Side-chain replacements in a minibinder modelled against Cu-Zn superoxide dismutase

Target, superoxide dismutase [Cu-Zn]: MVKAVAVLRGDSKITGTVTFEQANESAPTTVSWNITGHDPNAERGMHIHQFGDNTNGCTSAGPHYNPFKKTHGAPTDEVRHVGDLGNIKTDAEGNAVGSVQDKLIKVIGAESILGRTIVVHAGTDDLGRGGNEESKKTGNAGPRPACGVIGIA

Starting binder, 93 residues: GEEELKEFAIIMRIAARSMREYFPDFDVELKEESKSVKYIRLRDKKRDLIVRFDEKKKKIRIYANGKLVKELKSNPEDILDGPDYILNDILKQ

Co-folded model of the target and the binder:
């Protein structure tokens, strides 16, 4: 069992934690989040980005983590970035609490997410279905108001 | 403005670093034509790719062996979010 955690921070009111648990290299990773301060009653993109580099805020984290060089998609799509976690759902108070199991995200092994960055976006991820070129890159999820480096817990 | 050009320079360095990781068999160089026009050149023995960003015109142009093969509208934030899949499509051809 390997556990990892990211603390979300940025130039915004959005704060919270994202945790990752993986029993062994062949097991799916459980991703759990507890986030406050986002827009109420919304869906908002959440993705793992390539670099754990916060030297220019969340922009220095680079693009979506994409070691297999695929286009952007939904978490349930075969074609997706490894970092493509889709959307989190916020309640009427702007809080998002949830959990998912993902077979592509790894904490253990060569494609480990340790030392990379989780980003919560200002907009909604169109899951690769937006009908424009940007949809295949980012899902049109927009700016990066909060992010955190994924560290060993 | 000057702040936007500073951000553009930072973003371009991040993009070049990302491309070096994802395209390890290519020689990847970041080059500057001006403060507002920069390009990343990816070369191997057979291919010479240029991804050219014009921050003022908000355009990305991709050249393969000297020929323009793709043009996109973009702002600097779009550079950060998946340039590698566009290049991967071009490289498969």
């Amino acid at each position: 069992m390997v556990k990892a955690v990211a603390v979300l921070r940025g130039d915004s009111k959005i704060t919270g934690t994202v945790t990752f648990e993986q029993a062994n290299e062949s097991a799916p990773t459980t991703v759990s989040w507890n986030i406050t301060g986002h827009d109420p009653n919304a869906e908002r993109g959440m993705h793992i980005h390539q670099f754990g580099d916060n030297t220019n805020g969340c922009t220095s984290a680079g693009p979506h983590y994409n070691p297999f060089k695929k286009t952007h998609g939904a978490p349930t799509d075969e074609v997706r970035h490894v970092g493509d976690l889709g959307n989190i759902k916020t309640d009427a108070e702007g809080n998002a609490v949830g959990s998912v199991q993902d077979k592509l995200i790894k904490v253990i092994g060569a494609e480990s997410i340790l030392g990379r960055t989780i980003v919560v976006h200002a907009g909604t991820d169109d899951l690769g279905r937006g009908g424009n070129e940007e949809s295949k890159k980012t899902g049109n999820a927009g700016p990066r108001p909060a992010c955190g480096v994924i560290g060993i817990a | 403005g000057e702040e936007e050009l500073k951000e553009f320079a930072i973003i371009m360095r991040i993009a070049a670093r990302s491309m070096r990781e994802y395209f390890p068999d290519f020689d990847v160089e970041l080059k500057e034509e001006s403060k507002s026009v920069k390009y990343i050149r990816l070369r191997d023995k057979k291919r010479d790719l240029i991804v050219r960003f014009d921050e003022k015109k908000k355009k990305i142009r991709i050249y393969a062996n000297g020929k323009l093969v793709k043009e996109l509208k973009s702002n600097p934030e779009d550079i950060l979010d998946g340039p590698d899949y566009i290049l991967n499509d071009i490289l498969k051809q």

The site consisted largely of target loops and short helices. Binder helix 1 lay along target Gln50, Phe51, Asp53 and Asn56, while helix 2 and strand 5 reached the target stretch from Glu133 to Thr138. All structures and outcomes were computed, with the effect of each change inferred from a predicted complex and never measured. Residues below are the binder's unless assigned to the target, and the starting binder served as the first lead.

(1) I10H + E21D + D78I. In helix 1, Ile10 packed against target Asn56, and Glu21 hydrogen-bonded to target Gln50 and paired with target Arg116. Asp78 in helix 2 lay near the like-charged target Glu134. Predicted affinity increased, and the candidate became the current lead. His10 added a hydrogen bond to target Asn56, Asp21 kept only the bond to target Gln50, and Ile78 packed against target Glu134. Relief of charge repulsion and the new polar contact may both have helped.

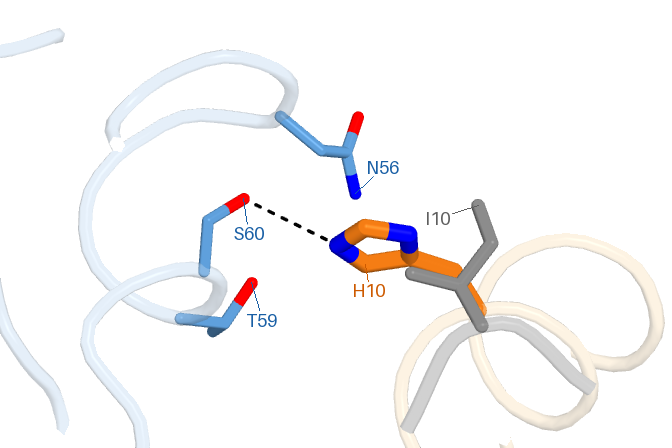
I10H beside target Asn56, Thr59 and Ser60, with the old side chain gray, the new one orange and target residues blue. Dashes in these pictures mark polar contacts in a single prediction; the discussion ignores those that don't recur across predictions.

(2) H10I + R47E + E77D. His10 hydrogen-bonded to target Asn56, and loop residue Arg47 had no stable target contact. Glu77 in helix 2 rested on target Gly142 and formed a salt bridge with target Arg144. The candidate ranked worse. Ile10 could only pack, while the shorter Asp77 lost the bridge and sat near target Glu134. Either lost polar interaction could account for the decline.

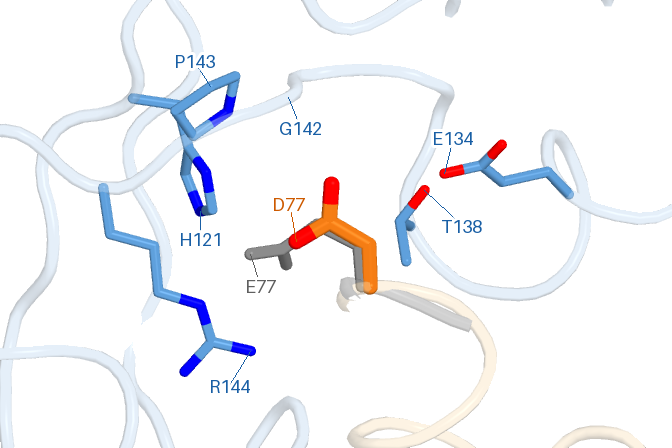
E77D with target Glu134, Gly142 and Arg144.

(3) R17E + N75S. Arg17 in helix 1 lay against target Phe51 and formed a salt bridge with target Asp53, and loop residue Asn75 hydrogen-bonded to target Glu134. Predicted affinity decreased sharply. No binding arrangement was modelled with confidence. Placing a carboxylate opposite target Asp53 was a plausible cause, although Ser75 may have contributed.

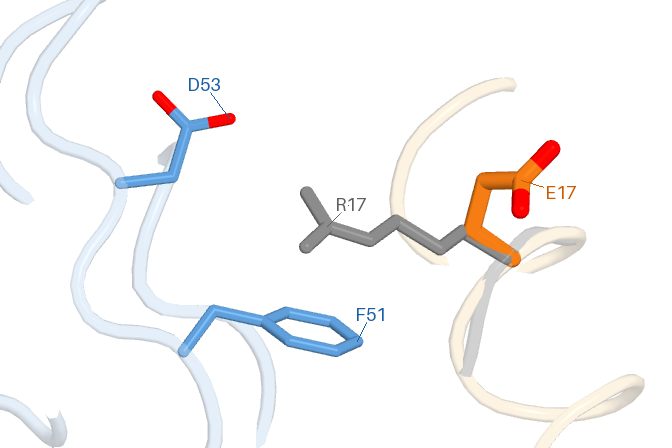
R17E with target Phe51 and Asp53.

(4) R17E + S18M. The same reversal of the charge facing target Asp53 was paired with a replacement of Ser18, which packed against target Phe51 and Pro63. This combination was computed to be strongly unfavorable. The binder docked differently, and neither new residue held a target contact. Methionine's bulk may have compounded the loss of the salt bridge.

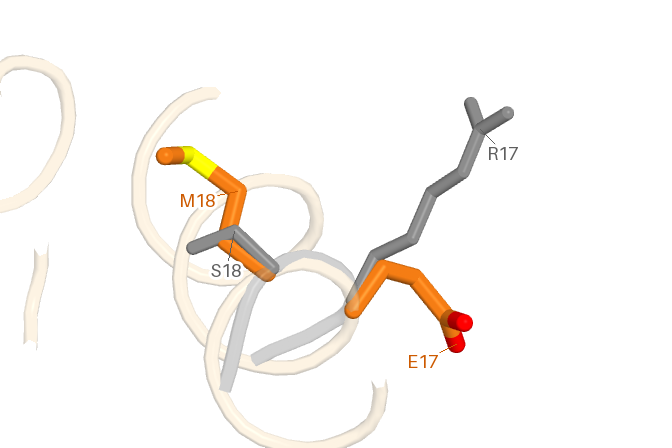
S18M and R17E, with the earlier binder overlaid on the candidate's pose.

(5) D81Q + N88L. In helix 2, Asp81 packed against target Pro63 and Thr138 and hydrogen-bonded to the backbone of target His64, while Asn88 grazed target Lys69. The candidate ranked better and took over as the current lead. Gln81 preserved those contacts and also packed against target His64 and Lys137, and Leu88 settled against target Lys69. The longer amide and the nonpolar leucine probably filled the interface more completely, though their effects were not separated.

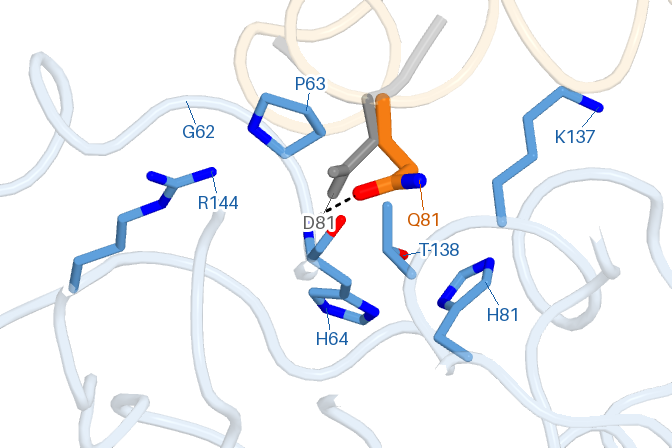
D81Q with target Pro63, His64, Lys137 and Thr138.

(6) E7S + Y22K + L72V. Glu7 in helix 1 hydrogen-bonded to target Asn56 and Thr59. Tyr22, in the same helix, packed against target Gln50, Asn66 and Lys69, with hydrogen bonds to the latter two. Leu72 in strand 5 brushed target Glu133 and Lys137. A large decrease in affinity was predicted. The binder shifted, leaving all three positions without stable contacts. Exchanging an aromatic ring for a positive charge beside target Lys69 may have been especially costly.

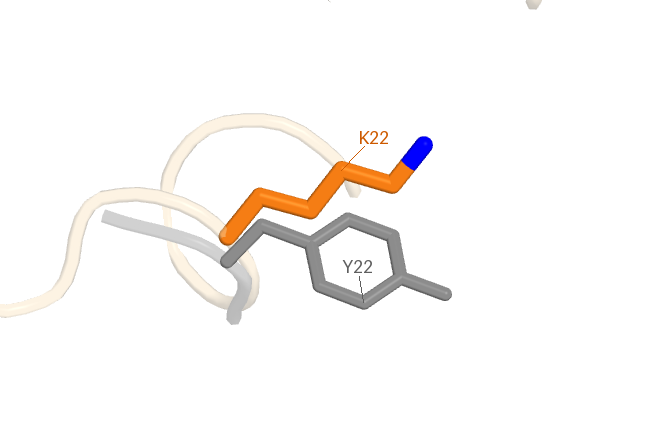
Y22K, with the earlier binder overlaid on the candidate's pose.

(7) G82A + D84Q. Both positions lay in helix 2, where Gly82 made marginal contact with target Lys137 and Asp84 with target Asn66. The pair ranked far worse, and no reliable complex emerged. Such light contacts did not explain the result, although the larger side chains might have crowded the surface.

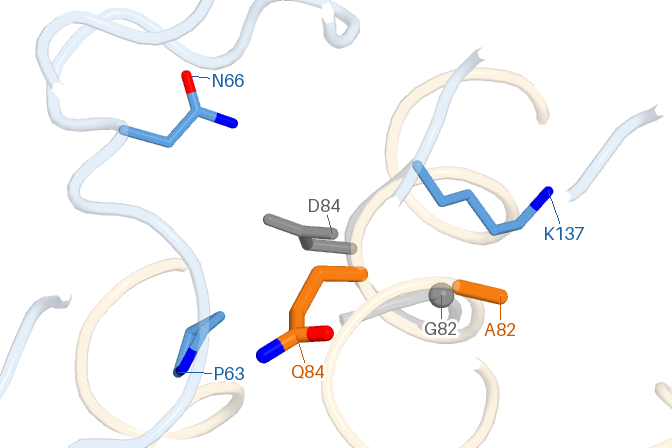
D84Q and G82A with target Pro63, Asn66 and Lys137.

(8) S18P + N75H. Ser18 hydrogen-bonded to target Gln50 and packed against target Phe51 and Pro63, and Asn75 hydrogen-bonded to target Glu134. Predicted affinity fell steeply. The binder's placement became uncertain. Proline lacks the backbone NH needed within a helix and may have distorted helix 1, but the histidine's role remained unresolved.

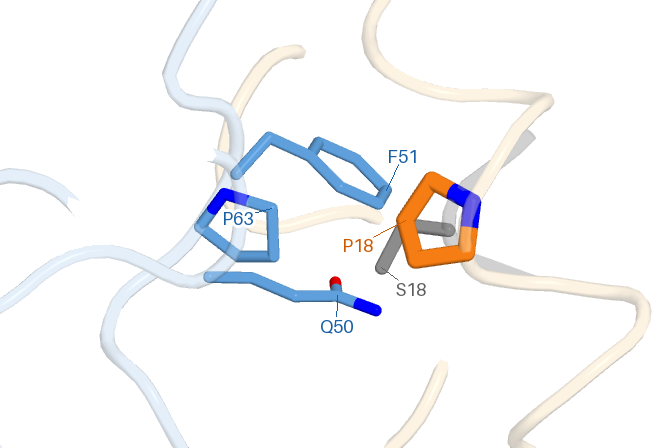
S18P with target Gln50, Phe51 and Pro63.

(9) R17M + K70H + Y85W. Arg17 paired with target Asp53, Lys70 in strand 5 paired with target Glu133, and Tyr85 in helix 2 packed against target Thr71 and Lys137. The set was computed to be highly unfavorable, with no dependable pose. Neither methionine nor a mostly neutral histidine would be expected to sustain a salt bridge, and tryptophan may have been too large.

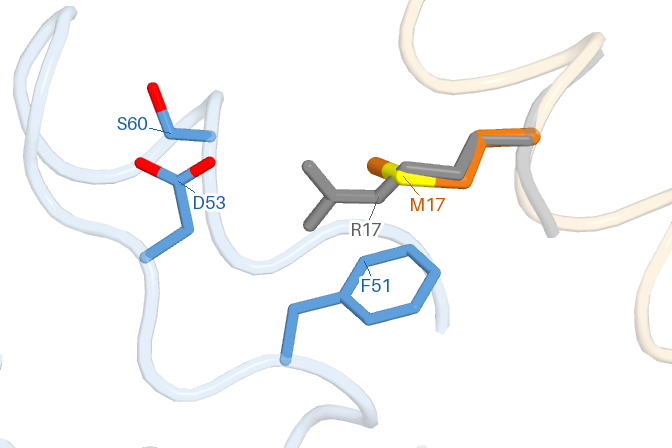
R17M with target Phe51, Asp53 and Ser60.

(10) E7P + Q81E. Glu7 hydrogen-bonded to target Asn56 and Thr59, and Gln81 nestled among target Pro63, His64, Lys137 and Thr138. Predicted affinity decreased. Glu81 reproduced the glutamine's contacts, whereas Pro7 made no lasting ones and His10 lost a hydrogen bond to target Ser60. This pointed toward helix 1, although a cost of burying charge at position 81 could not be excluded.

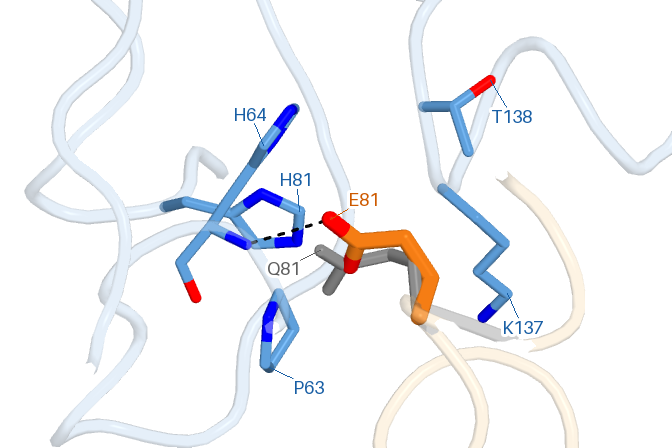
Q81E with target Pro63, His64, Lys137 and Thr138.

(11) S18G + Y22F. Ser18 contacted target Gln50, Phe51 and Pro63. Tyr22 packed against target Gln50, Asn66 and Lys69 and hydrogen-bonded to the backbone of target Asn66. The replacements were computed to be favorable and were carried forward. Gly18 only skimmed target Phe51, while Phe22 retained the packing and its own backbone hydrogen bond with target Lys69. His10 lost its bond to target Ser60. These sparser contacts did not explain the gain, though less bulk or fewer buried hydroxyls might have eased the fit.

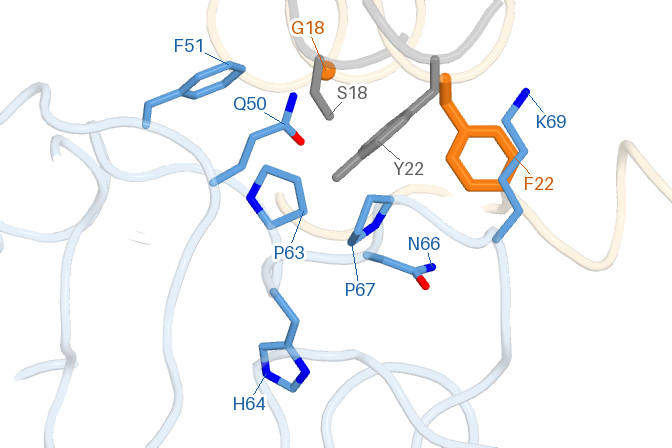
Y22F and S18G with target Gln50, Phe51, Asn66 and Lys69.

(12) L72K + L80Q. Leu72 packed against target Glu133, and Leu80 in helix 2 against target Thr59. The candidate ranked far below the current lead and could not be docked confidently. Although lysine might have paired with the target glutamate, losing both leucines probably weakened nonpolar packing at the interface or within the binder.

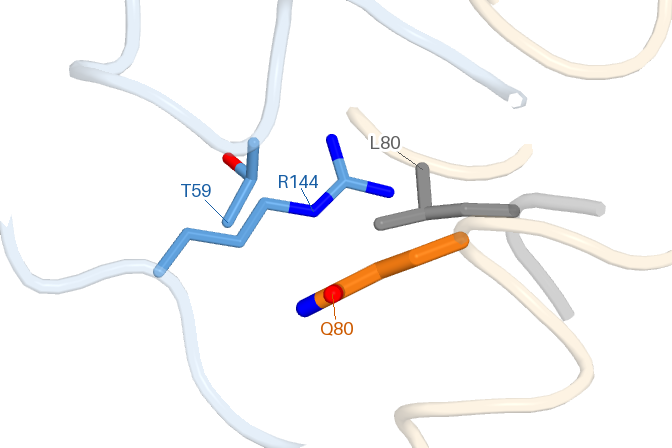
L80Q with target Thr59 and Arg144.

(13) R47E + P83G. Arg47 made no persistent target contact, and Pro83 in helix 2 only grazed target Lys137. Affinity was predicted to increase, making this candidate the current lead. Neither new residue engaged the target stably. Elsewhere, His10 regained its bond to target Ser60, Phe22 packed against target Asn66, and Leu80 reached target Gly62, while Leu72, Asn75 and Tyr85 each gave up an interaction. The effect appeared indirect, perhaps because removing proline let helix 2 reseat.

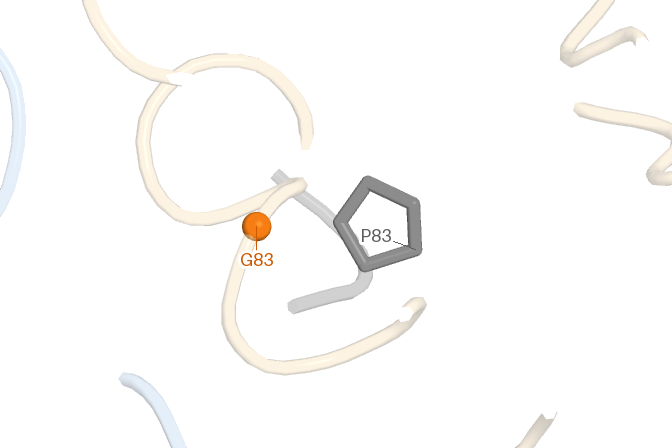
P83G, with the earlier binder overlaid on the candidate's pose.

(14) I11F + I78L + D84G. Ile11 in helix 1 lightly touched target Thr59, and Ile78 packed against target Glu134. Asp84 now hydrogen-bonded to target Asn66 and His81 and lay against target Lys137. The computed effect was strongly unfavorable, leaving no trustworthy pose. Glycine could not supply the aspartate's side-chain bonds and might have loosened helix 2, though the other replacements may have shared responsibility.

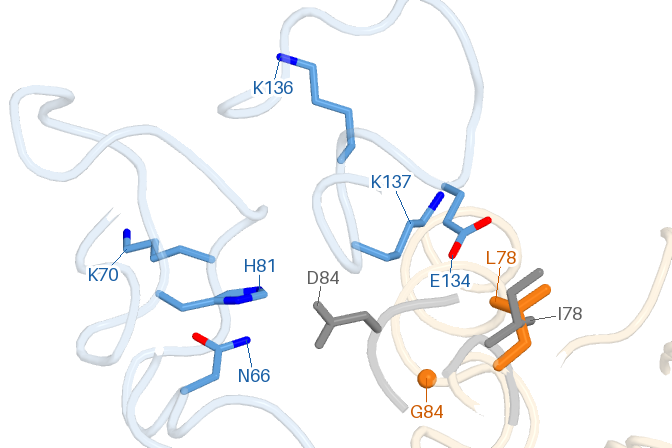
D84G and I78L with target Asn66, His81, Glu134 and Lys137.

(15) E7F + K70R. Glu7 hydrogen-bonded to target Asn56, and Lys70 formed a salt bridge with target Glu133. Predicted affinity dropped greatly, and the complex was poorly defined. Because arginine preserved the charge, phenylalanine's inability to make the hydrogen bond was the simpler explanation, but arginine's shape could also have mattered.

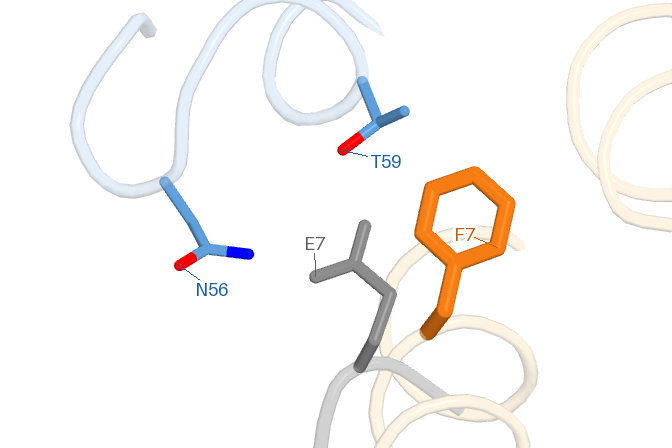
E7F with target Asn56 and Thr59.

(16) K70Y + E77Q. Lys70 and Glu77 formed salt bridges with target Glu133 and Arg144, respectively. This candidate ranked much worse. No convincing pose was found, plausibly because neutral side chains removed both charge pairs at once.

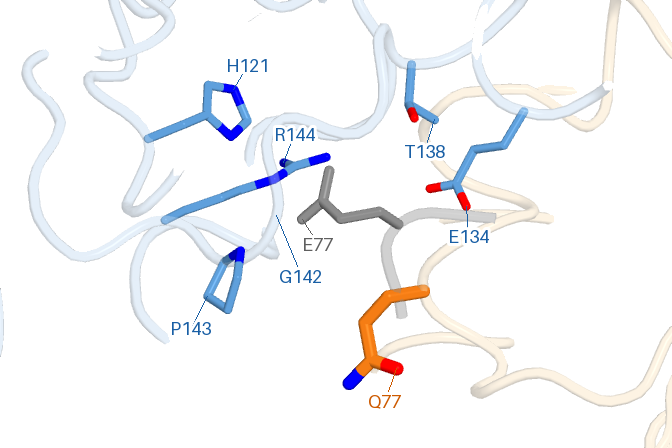
E77Q with target Glu134, Gly142 and Arg144.

(17) H10I + Q81S. His10 hydrogen-bonded to target Asn56, Thr59 and Ser60, and Gln81 spanned target Pro63, His64, Lys137 and Thr138. Modelled affinity decreased substantially. Ile10 merely packed against target Asn56, and Ser81 reached only target Lys137. Ile14 also lost its packing on target Phe51. New contacts by Asn75, Asp84 and Tyr85 apparently could not offset the weakened hold of both helices.

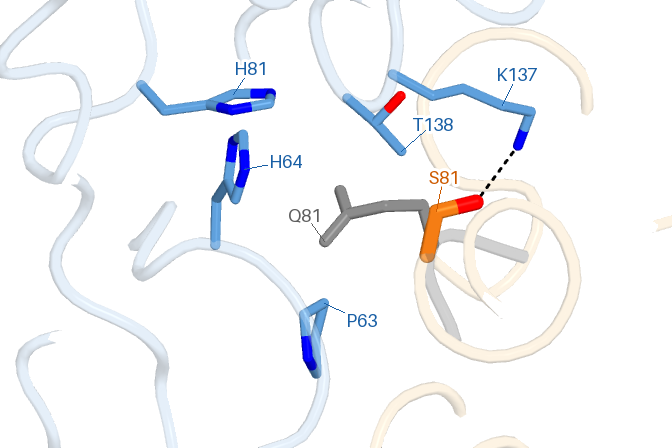
Q81S with target Pro63, His64, Lys137 and Thr138.

(18) R17K + P24N. Arg17 packed against target Phe51 and paired with target Asp53, while loop residue Pro24 brushed target Lys69. The candidate ranked far worse. The binder adopted another pose in which neither new residue held a contact. Positive charge alone may not have substituted for arginine's flat guanidinium group, or the loop may have needed proline's rigidity.

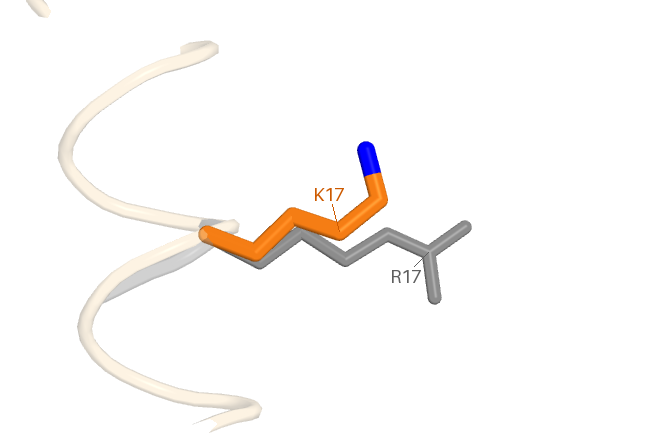
R17K, with the earlier binder overlaid on the candidate's pose.

Candidate 13 was the best overall, ranking far better than the starting binder with a confidently predicted interface. It carried I10H + S18G + E21D + Y22F + R47E + D78I + D81Q + P83G + N88L.

Final binder: GEEELKEFAHIMRIAARGMRDFFPDFDVELKEESKSVKYIRLRDKKEDLIVRFDEKKKKIRIYANGKLVKELKSNPEIILQGGDYILLDILKQ

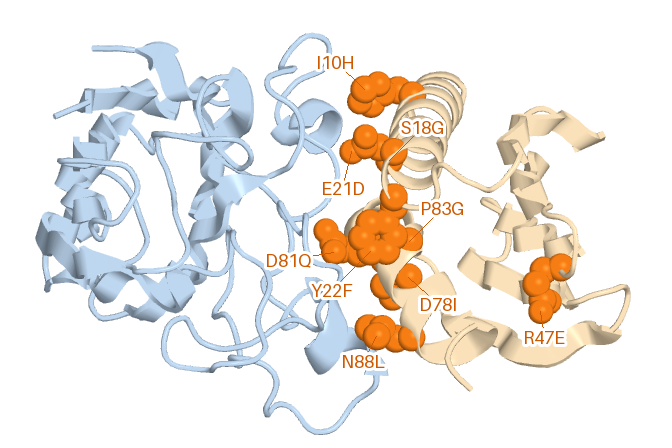
The final complex, with the target pale blue, the binder pale orange and side chains that differ from the start as orange spheres.

Replacements were always combined, so preferences at individual positions remained inferences. On helix 1, the predictions favored hydrogen-bonding side chains, Glu7 and His10, facing target Asn56, with Ile14 against target Phe51 and Arg17 spanning target Phe51 and Asp53. They also favored a very small residue at 18, Asp21 toward target Gln50 and an aromatic ring at 22 beside target Lys69.

On strand 5 and helix 2, they favored Lys70 and Glu77 as charge partners for target Glu133 and Arg144, and nonpolar side chains at 78, 80 and 88. A long, neutral Gln81 suited the backbone of target His64, and Asp84 suited target Asn66 and His81. The predictions argued against removing these salt bridges, placing acids near target Asp53 or Glu134, shortening residue 81 to serine, or introducing proline into helix 1.